Engineer: The target is a Bosea protein containing a glycosyl hydrolase family 30 beta sandwich domain, and the binder is a nanobody.

Target sequence: MLTGKGYLNLRDGHKTEVSYQFAADYDGHRAGYLHFDTAAFDDISFCRRLIVDCDDGSSVVVAVLNRGDKHLAVTGRVLALPVITD

Starting nanobody: EVQLVESGGGVVQPGGSLRLSCAASGFDLKIEMMYWYRQAAGIERELIASITFGGRRYYVKSVKGRFTISRDNSENTMYLQMNSLRAEDTGLYYCAKRNYVIDEDNDDDVRVLLYWGQGTLVTVSS

Co-folded model of the target and the binder:
């Protein structure tokens, strides 16, 4: 079980703080929950894939499976480090 | 607009110290994963240190114990304190943050890139 503080990157460029709770698999898959006050956001905010920056230094691209008032249930995968570009 | 400006590089003798600064603008450094990279001539840029928004720090073996990454969120500035410098530490030093590119037409095409500054030159020579 991987847990900690993270930031959910929204598609408008803003970030919101979350508490993440993930189960991990061998191929960099993650599944679990993002805990935060979801009621402050429009439904459209969660319709597309989002990125969670985790306090362990990893980032996870997630799809939202369902939402409650205080959490998102998500599935996703860890992003590989980028190719260096200018 | 995101900008990163490195400074504090210079010429120093072996065993000396330098403190590098990375001034950030256009984003909030306190919520970012931040990195120091360096590049010696003829070599690809290498990660040397990172700091998470929770304050957790990572160092590669070659600098651990000699370099300290830190940040001042009120100044939106990250630092690299370099002590016990060696000739092999000579190079351009860059700070970096992650940038994400998601294809508007295909959510599965997520790429992670880095924003970089222009670098600050550190020369360790006698």
């Amino acid at each position: 079980m991987l847990t900690g503080k993270g930031y959910l990157n929204l598609r408008d460029g803003h970030k919101t703080e979350v508490s993440y709770q993930f189960a991990a698999d061998y191929d960099g898959h993650r599944a679990g929950y993002l805990h935060f006050d979801t009621a402050a956001f429009d439904d459209i905010s969660f319709c597309r894939r989002l990125i969670v920056d985790c306090d362990d230094g990893s980032s996870v691209v997630v799809a939202v499976l369902n939402r409650g008032d205080k959490h998102l249930a998500v599935t996703g995968r860890v992003l590989a480090l980028p190719v260096i570009t200018d | 607009e995101v900008q990163l400006v490195e400074s504090g590089g210079g010429v120093v003798q072996p065993g000396g110290s330098l403190r590098l600064s990375c001034a950030a603008s256009g984003f909030d450094l306190k919520i970012e994963m931040m990195y120091w990279y360096r590049q010696a001539a003829g070599i690809e840029r290498e990660l040397i240190a990172s700091i998470t928004f929770g304050g957790r720090r990572y160092y590669v073996k070659s600098v651990k114990g000699r370099f300290t990454i830190s940040r001042d969120n009120s100044e939106n500035t990250m630092y690299l304190q370099m002590n016990s410098l060696r000739a092999e530490d000579t190079g351009l030093y860059y700070c970096a943050k992650r940038n994400y590119v998601i294809d508007e037409d295909n959510d599965d095409d997520v790429r992670v890139l880095l924003y970089w500054g222009q670098g600050t030159l550190v020369t360790v020579s006698s």

What is the site like?

Analyst: It spans target strands carrying Y7, K15, I51, D53 and S59, with loops presenting R11, R49, D55 and a largely nonpolar stretch from L79 to I84. All structures and binding outcomes here are computed, not measured. Each candidate makes replacements in the template, the best nanobody so far.

Engineer: Does the M33Q+G54A+I102Y candidate bind less well than the starting template?

Analyst: No, it is predicted to bind better and becomes the template. In CDR1, Q33 trades methionine's packing for a hydrogen bond to the target's C54 backbone. In CDR2, A54 reaches target D55, which binder T52 releases. In CDR3, Y102 keeps isoleucine's partners, target R11 and I51. No single replacement can take the credit.

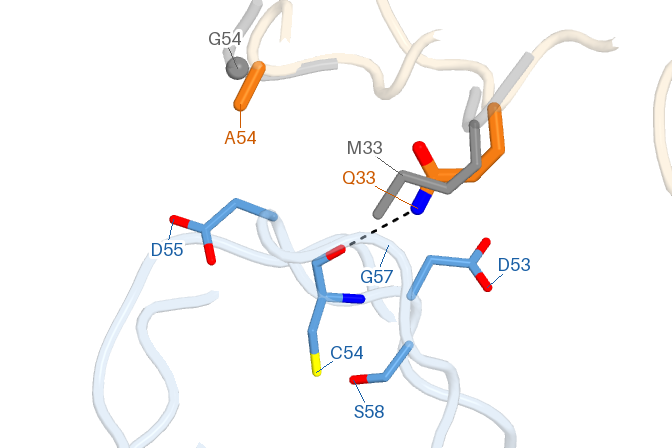
M33Q+G54A near target C54 and D55, with old side chains gray, new ones orange and target residues blue. Throughout, dashed lines are the polar contacts of just the one model drawn; a bond that most other predictions lack is treated as absent in the text.

Engineer: Any binding penalty from T52Y+R98L+V112L?

Analyst: Yes, a large predicted penalty. In CDR3, L98 gives up arginine's hydrogen bond to target S59, while L112 gains packing on target L79 and P82. CDR2's Y52 still meets target G57, but binder Q33 loses its hydrogen bond. The lost bonds or the tyrosine's bulk could be responsible.

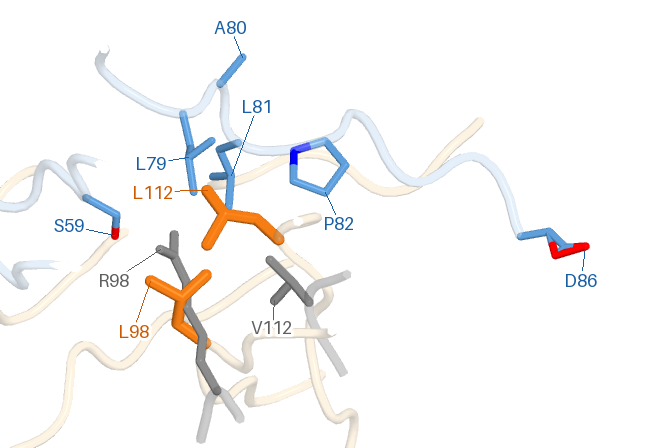
R98L+V112L near target S59, L79 and P82.

Engineer: Suppose someone swaps in Y58R. Is that an upgrade?

Analyst: Yes, a predicted upgrade, and it joins the template. This CDR2 position still lies against target I84, but arginine adds a salt bridge to target D86 and a hydrogen bond to the target's D56 backbone. A long, positive side chain plausibly suits these acidic surroundings.

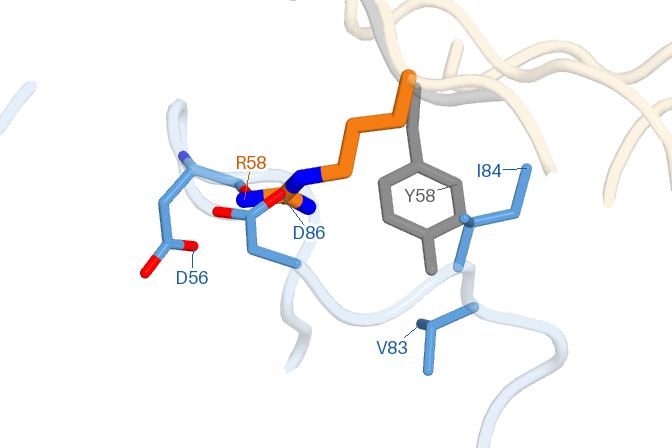
Y58R near target D56, I84 and D86.

Engineer: How does R98L alone fare against the template?

Analyst: It fares better in the prediction and is carried forward. Arginine's salt bridge to target D53 and hydrogen bonds to target G57 and S59 disappear, and leucine rests on target L81 and P82. Nonpolar packing may be worth more here than confining a charge. The earlier loss with L98 therefore probably reflects its companion replacements or the different template.

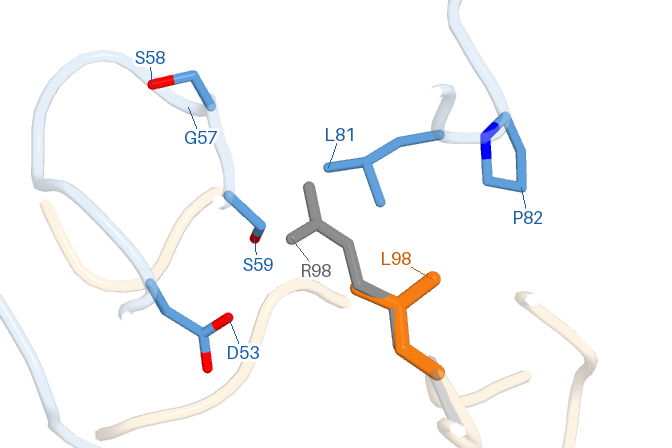
R98L near target D53, S59, L81 and P82.

Engineer: Explain briefly how Q33M+R58Y+Y102I changes binding.

Analyst: It sharply erodes predicted binding. All three positions return to their starting residues: M33 touches target G57, Y58 stays on target I84, and I102 stays on target R11 and I51. Such similar contacts leave the drop unexplained, though it agrees with the earlier gains.

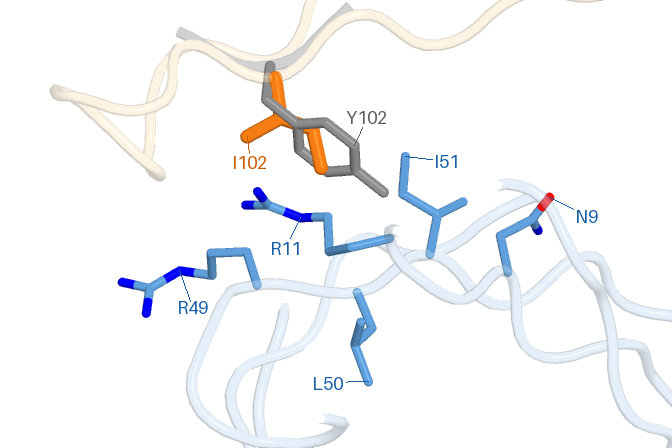
Y102I near target R11 and I51.

Engineer: Does I31L+Y35L+R58L bind less well than the template?

Analyst: Yes, less well, as modelled. In CDR1, L31 keeps contact with target Y7 and K15, but L35 loses tyrosine's packing on target P82 and its hydrogen bond to that residue's backbone. L58 still meets target I84, without a charge. Binder positions 35 and 58 are the likelier causes, though neither is isolated.

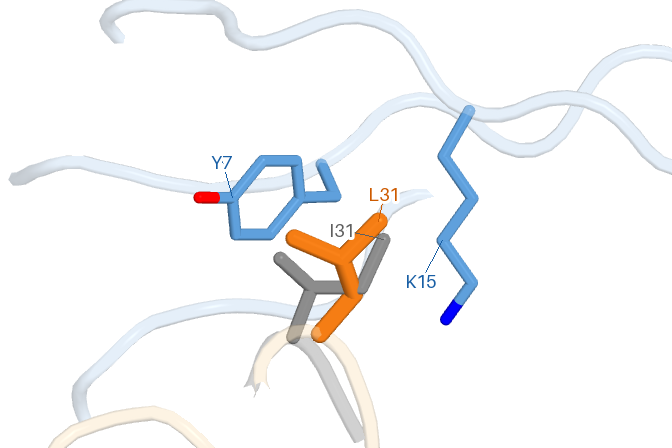
I31L near target Y7 and K15.

Engineer: Any penalty from Y35I+Y59M+Y100L?

Analyst: Yes, a heavy one is predicted. CDR3's Y100 lies across target N9, I51, D53 and L79 and hydrogen bonds to D53 and S59, whereas leucine retains only I51. Binder I35 loses hold of target P82, while CDR2 position 59 only grazes target I84 either way. Removing the two engaged rings probably does the damage.

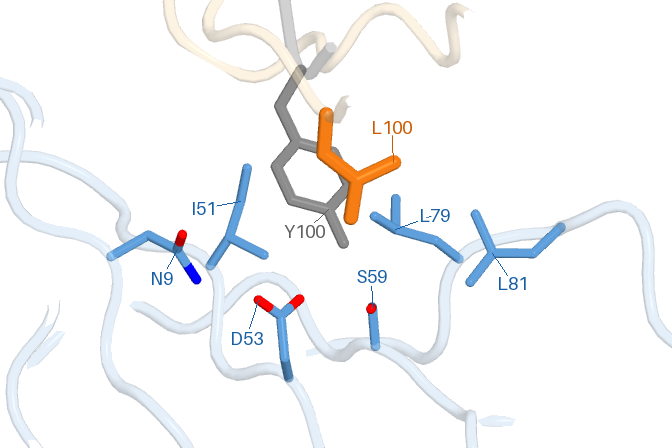
Y100L near target N9, I51, D53 and S59.

Engineer: Would Y102P+D107G+V110A be an upgrade?

Analyst: No, a steep predicted downgrade. Within CDR3, P102 leaves target I51 and only brushes R11, G107 loses the salt bridge to target R49, and A110 keeps target I51 but loses V61 and L79. Proline and glycine may also reshape the loop, so the blame cannot be divided.

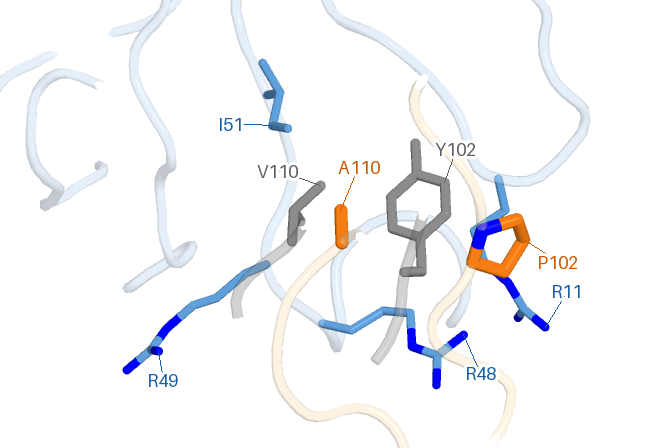
Y102P+V110A near target R11, R49 and I51, with the old binder laid onto the new pose.

Engineer: How does F53E fare?

Analyst: It is predicted to fare worse. CDR2's phenylalanine covers target Y7, D53, C54 and D55, and glutamate keeps only Y7. Besides losing packing, it brings a negative charge toward two aspartates, which probably repel it.

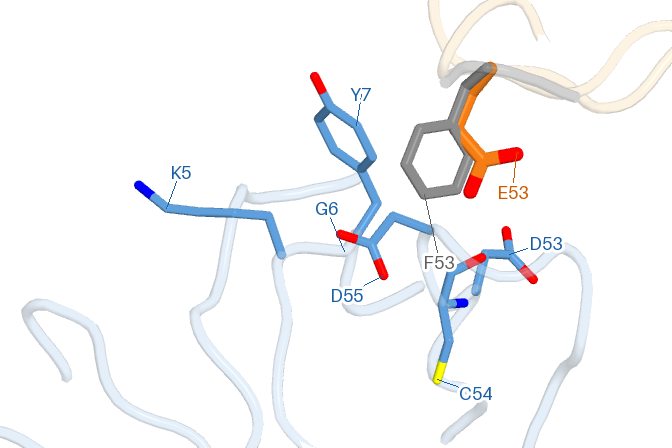
F53E near target Y7, D53, C54 and D55.

Engineer: How does I31T change binding?

Analyst: It leaves predicted binding about as is, so the template keeps I31. Threonine still sits against target Y7 and K15, and its backbone hydrogen bonds to K15. A smaller, polar side chain seems sufficient here.

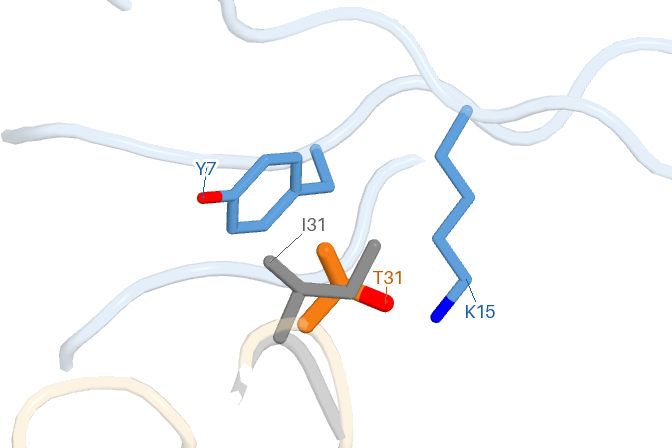
I31T near target Y7 and K15.

Engineer: Does the Y100F candidate bind less well?

Analyst: No, about as well in the prediction, and Y100 stays. Phenylalanine loses the hydrogen bonds to target D53 and S59, yet nestles among target I51, S59, L79 and L81. That suggests the ring matters more than the hydroxyl.

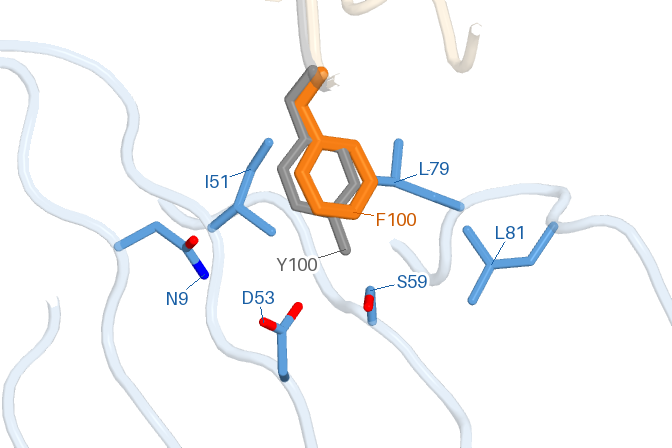
Y100F near target I51, D53, S59 and L79.

Engineer: Any binding penalty from E32Y?

Analyst: Yes, a predicted penalty. This CDR1 glutamate forms a salt bridge with target K15, while tyrosine merely leans on the lysine. Packing apparently cannot make up for the charge pair.

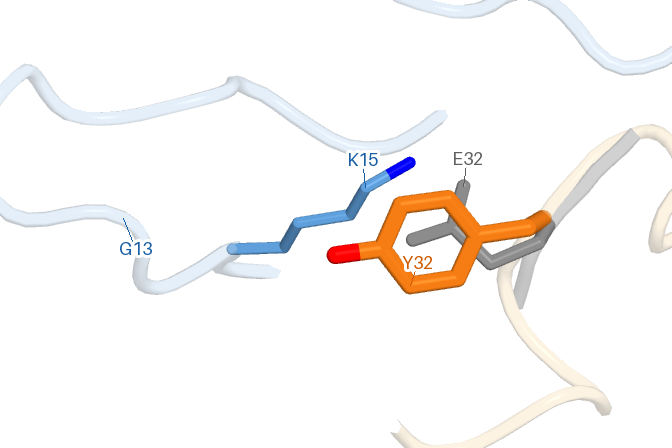
E32Y near target G13 and K15.

Engineer: Suppose I31Y+S50F+V110F goes in. Is that an upgrade?

Analyst: No, a computed downgrade. Y31 keeps target Y7 and K15, F110 keeps target I51, V61 and L79, and CDR2's F50 gains packing on target V83 and I84. Binder L98 does slip off target P82. Crowding by the larger rings is possible, but the contacts give no clear explanation.

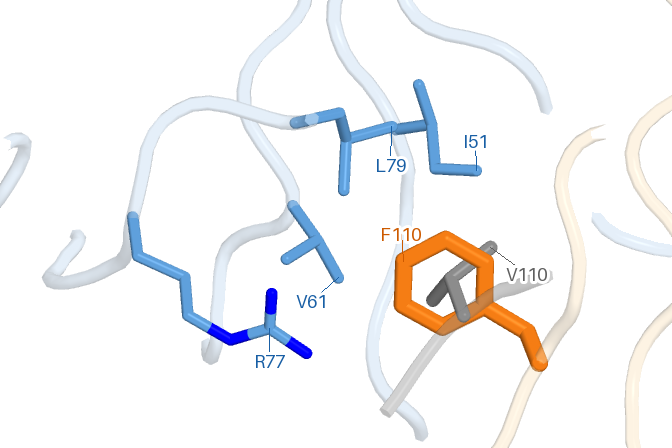
V110F near target I51, V61 and L79.

Engineer: How does Y102F+V112E+L113K compare with the template?

Analyst: It fares far worse, as modelled. F102 retains target R11 and I51 and adds R49, and CDR3 position 113 has no lasting contact before or after. Valine's packing on target L79 and L81 gives way to glancing contact from E112. A charge beside that nonpolar loop is the likeliest cause, though it is not tested alone.

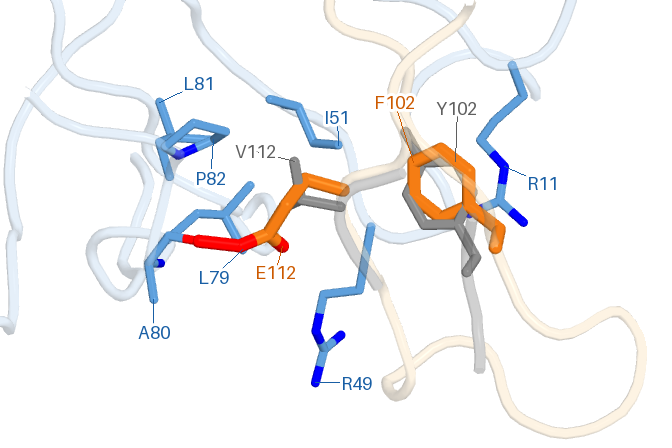
Y102F+V112E near target R11, I51, L79 and L81.

Engineer: What does L29I do to binding?

Analyst: It leaves expected binding about the same, and L29 stays. Neither side chain at this CDR1 position steadily touches the target, and the two are chemically alike.

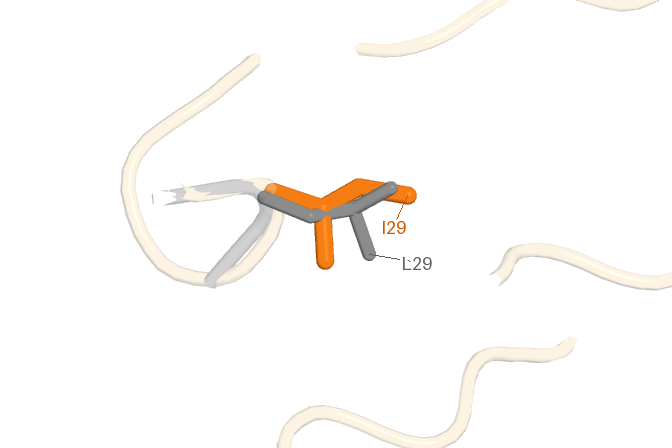
L29I, with no target residue close enough to be drawn.

Engineer: Does A54G bind less well than the template?

Analyst: No, it is predicted to bind about as well, and A54 stays. Glycine gives up the contact with target D55 at no evident cost. The gain from M33Q+G54A+I102Y thus probably owes more to the other two replacements.

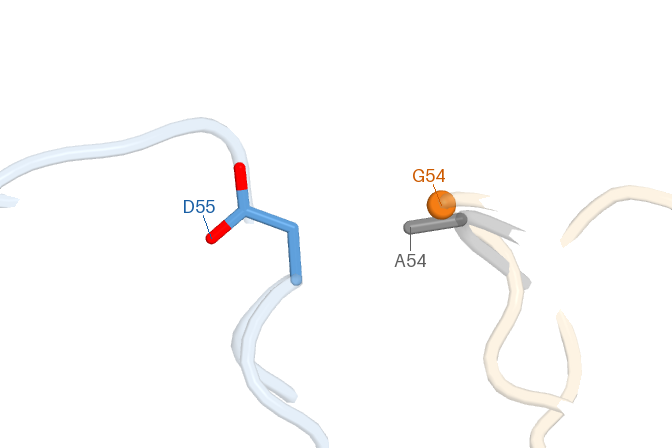
A54G near target D55.

Engineer: Any penalty from Y100V?

Analyst: Yes, a large one in the prediction. Of tyrosine's partners, valine reaches only target I51. Binder Y102 gains hydrogen bonds to the target's N9 and I51 backbones, but they do not compensate. Since phenylalanine is tolerated at binder position 100, the missing aromatic ring is the probable reason.

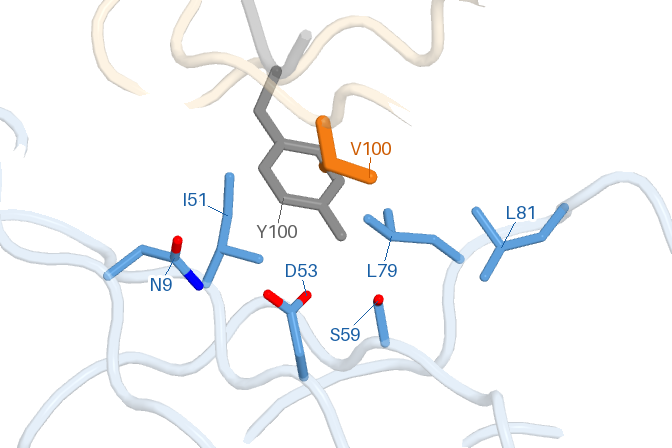
Y100V near target N9, I51, D53 and S59.

Engineer: Which candidate is best overall?

Analyst: The one carrying M33Q+G54A+Y58R+R98L+I102Y. It is predicted to bind far better than the start, with a confidently modelled interface.

Final nanobody: EVQLVESGGGVVQPGGSLRLSCAASGFDLKIEQMYWYRQAAGIERELIASITFAGRRRYVKSVKGRFTISRDNSENTMYLQMNSLRAEDTGLYYCAKLNYVYDEDNDDDVRVLLYWGQGTLVTVSS

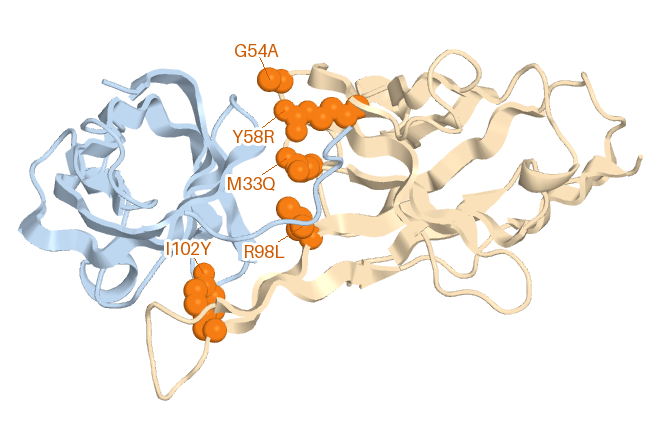
The final complex, with the target pale blue, the binder pale orange and side chains that differ from the start as orange spheres.

Engineer: What does this target want from a binder?

Analyst: The predictions favor aromatic rings over the target's strands: tyrosine or phenylalanine at binder position 100 by target I51, and binder F53 across target Y7 and C54. They favor binder L98 against target L81 and P82, and binder E32 paired with target K15. Arginine is preferred to tyrosine at binder position 58, although only its packing on target I84 persists in the final model.

Combined replacements give less direct support for keeping binder Q33, along with Y35 on target P82, Y102 on target R11 and I51, acidic D107 by target R49, and nonpolar V110 and V112 around target L79. Binder positions 29, 31 and 54 tolerate modest changes.

The predictions disfavor an aliphatic residue at binder position 100, an acid at 53 and loss of the acid at 32. Less certainly, they also disfavor an acid at 112, trimming several CDR3 side chains together, and adding several bulky rings at once.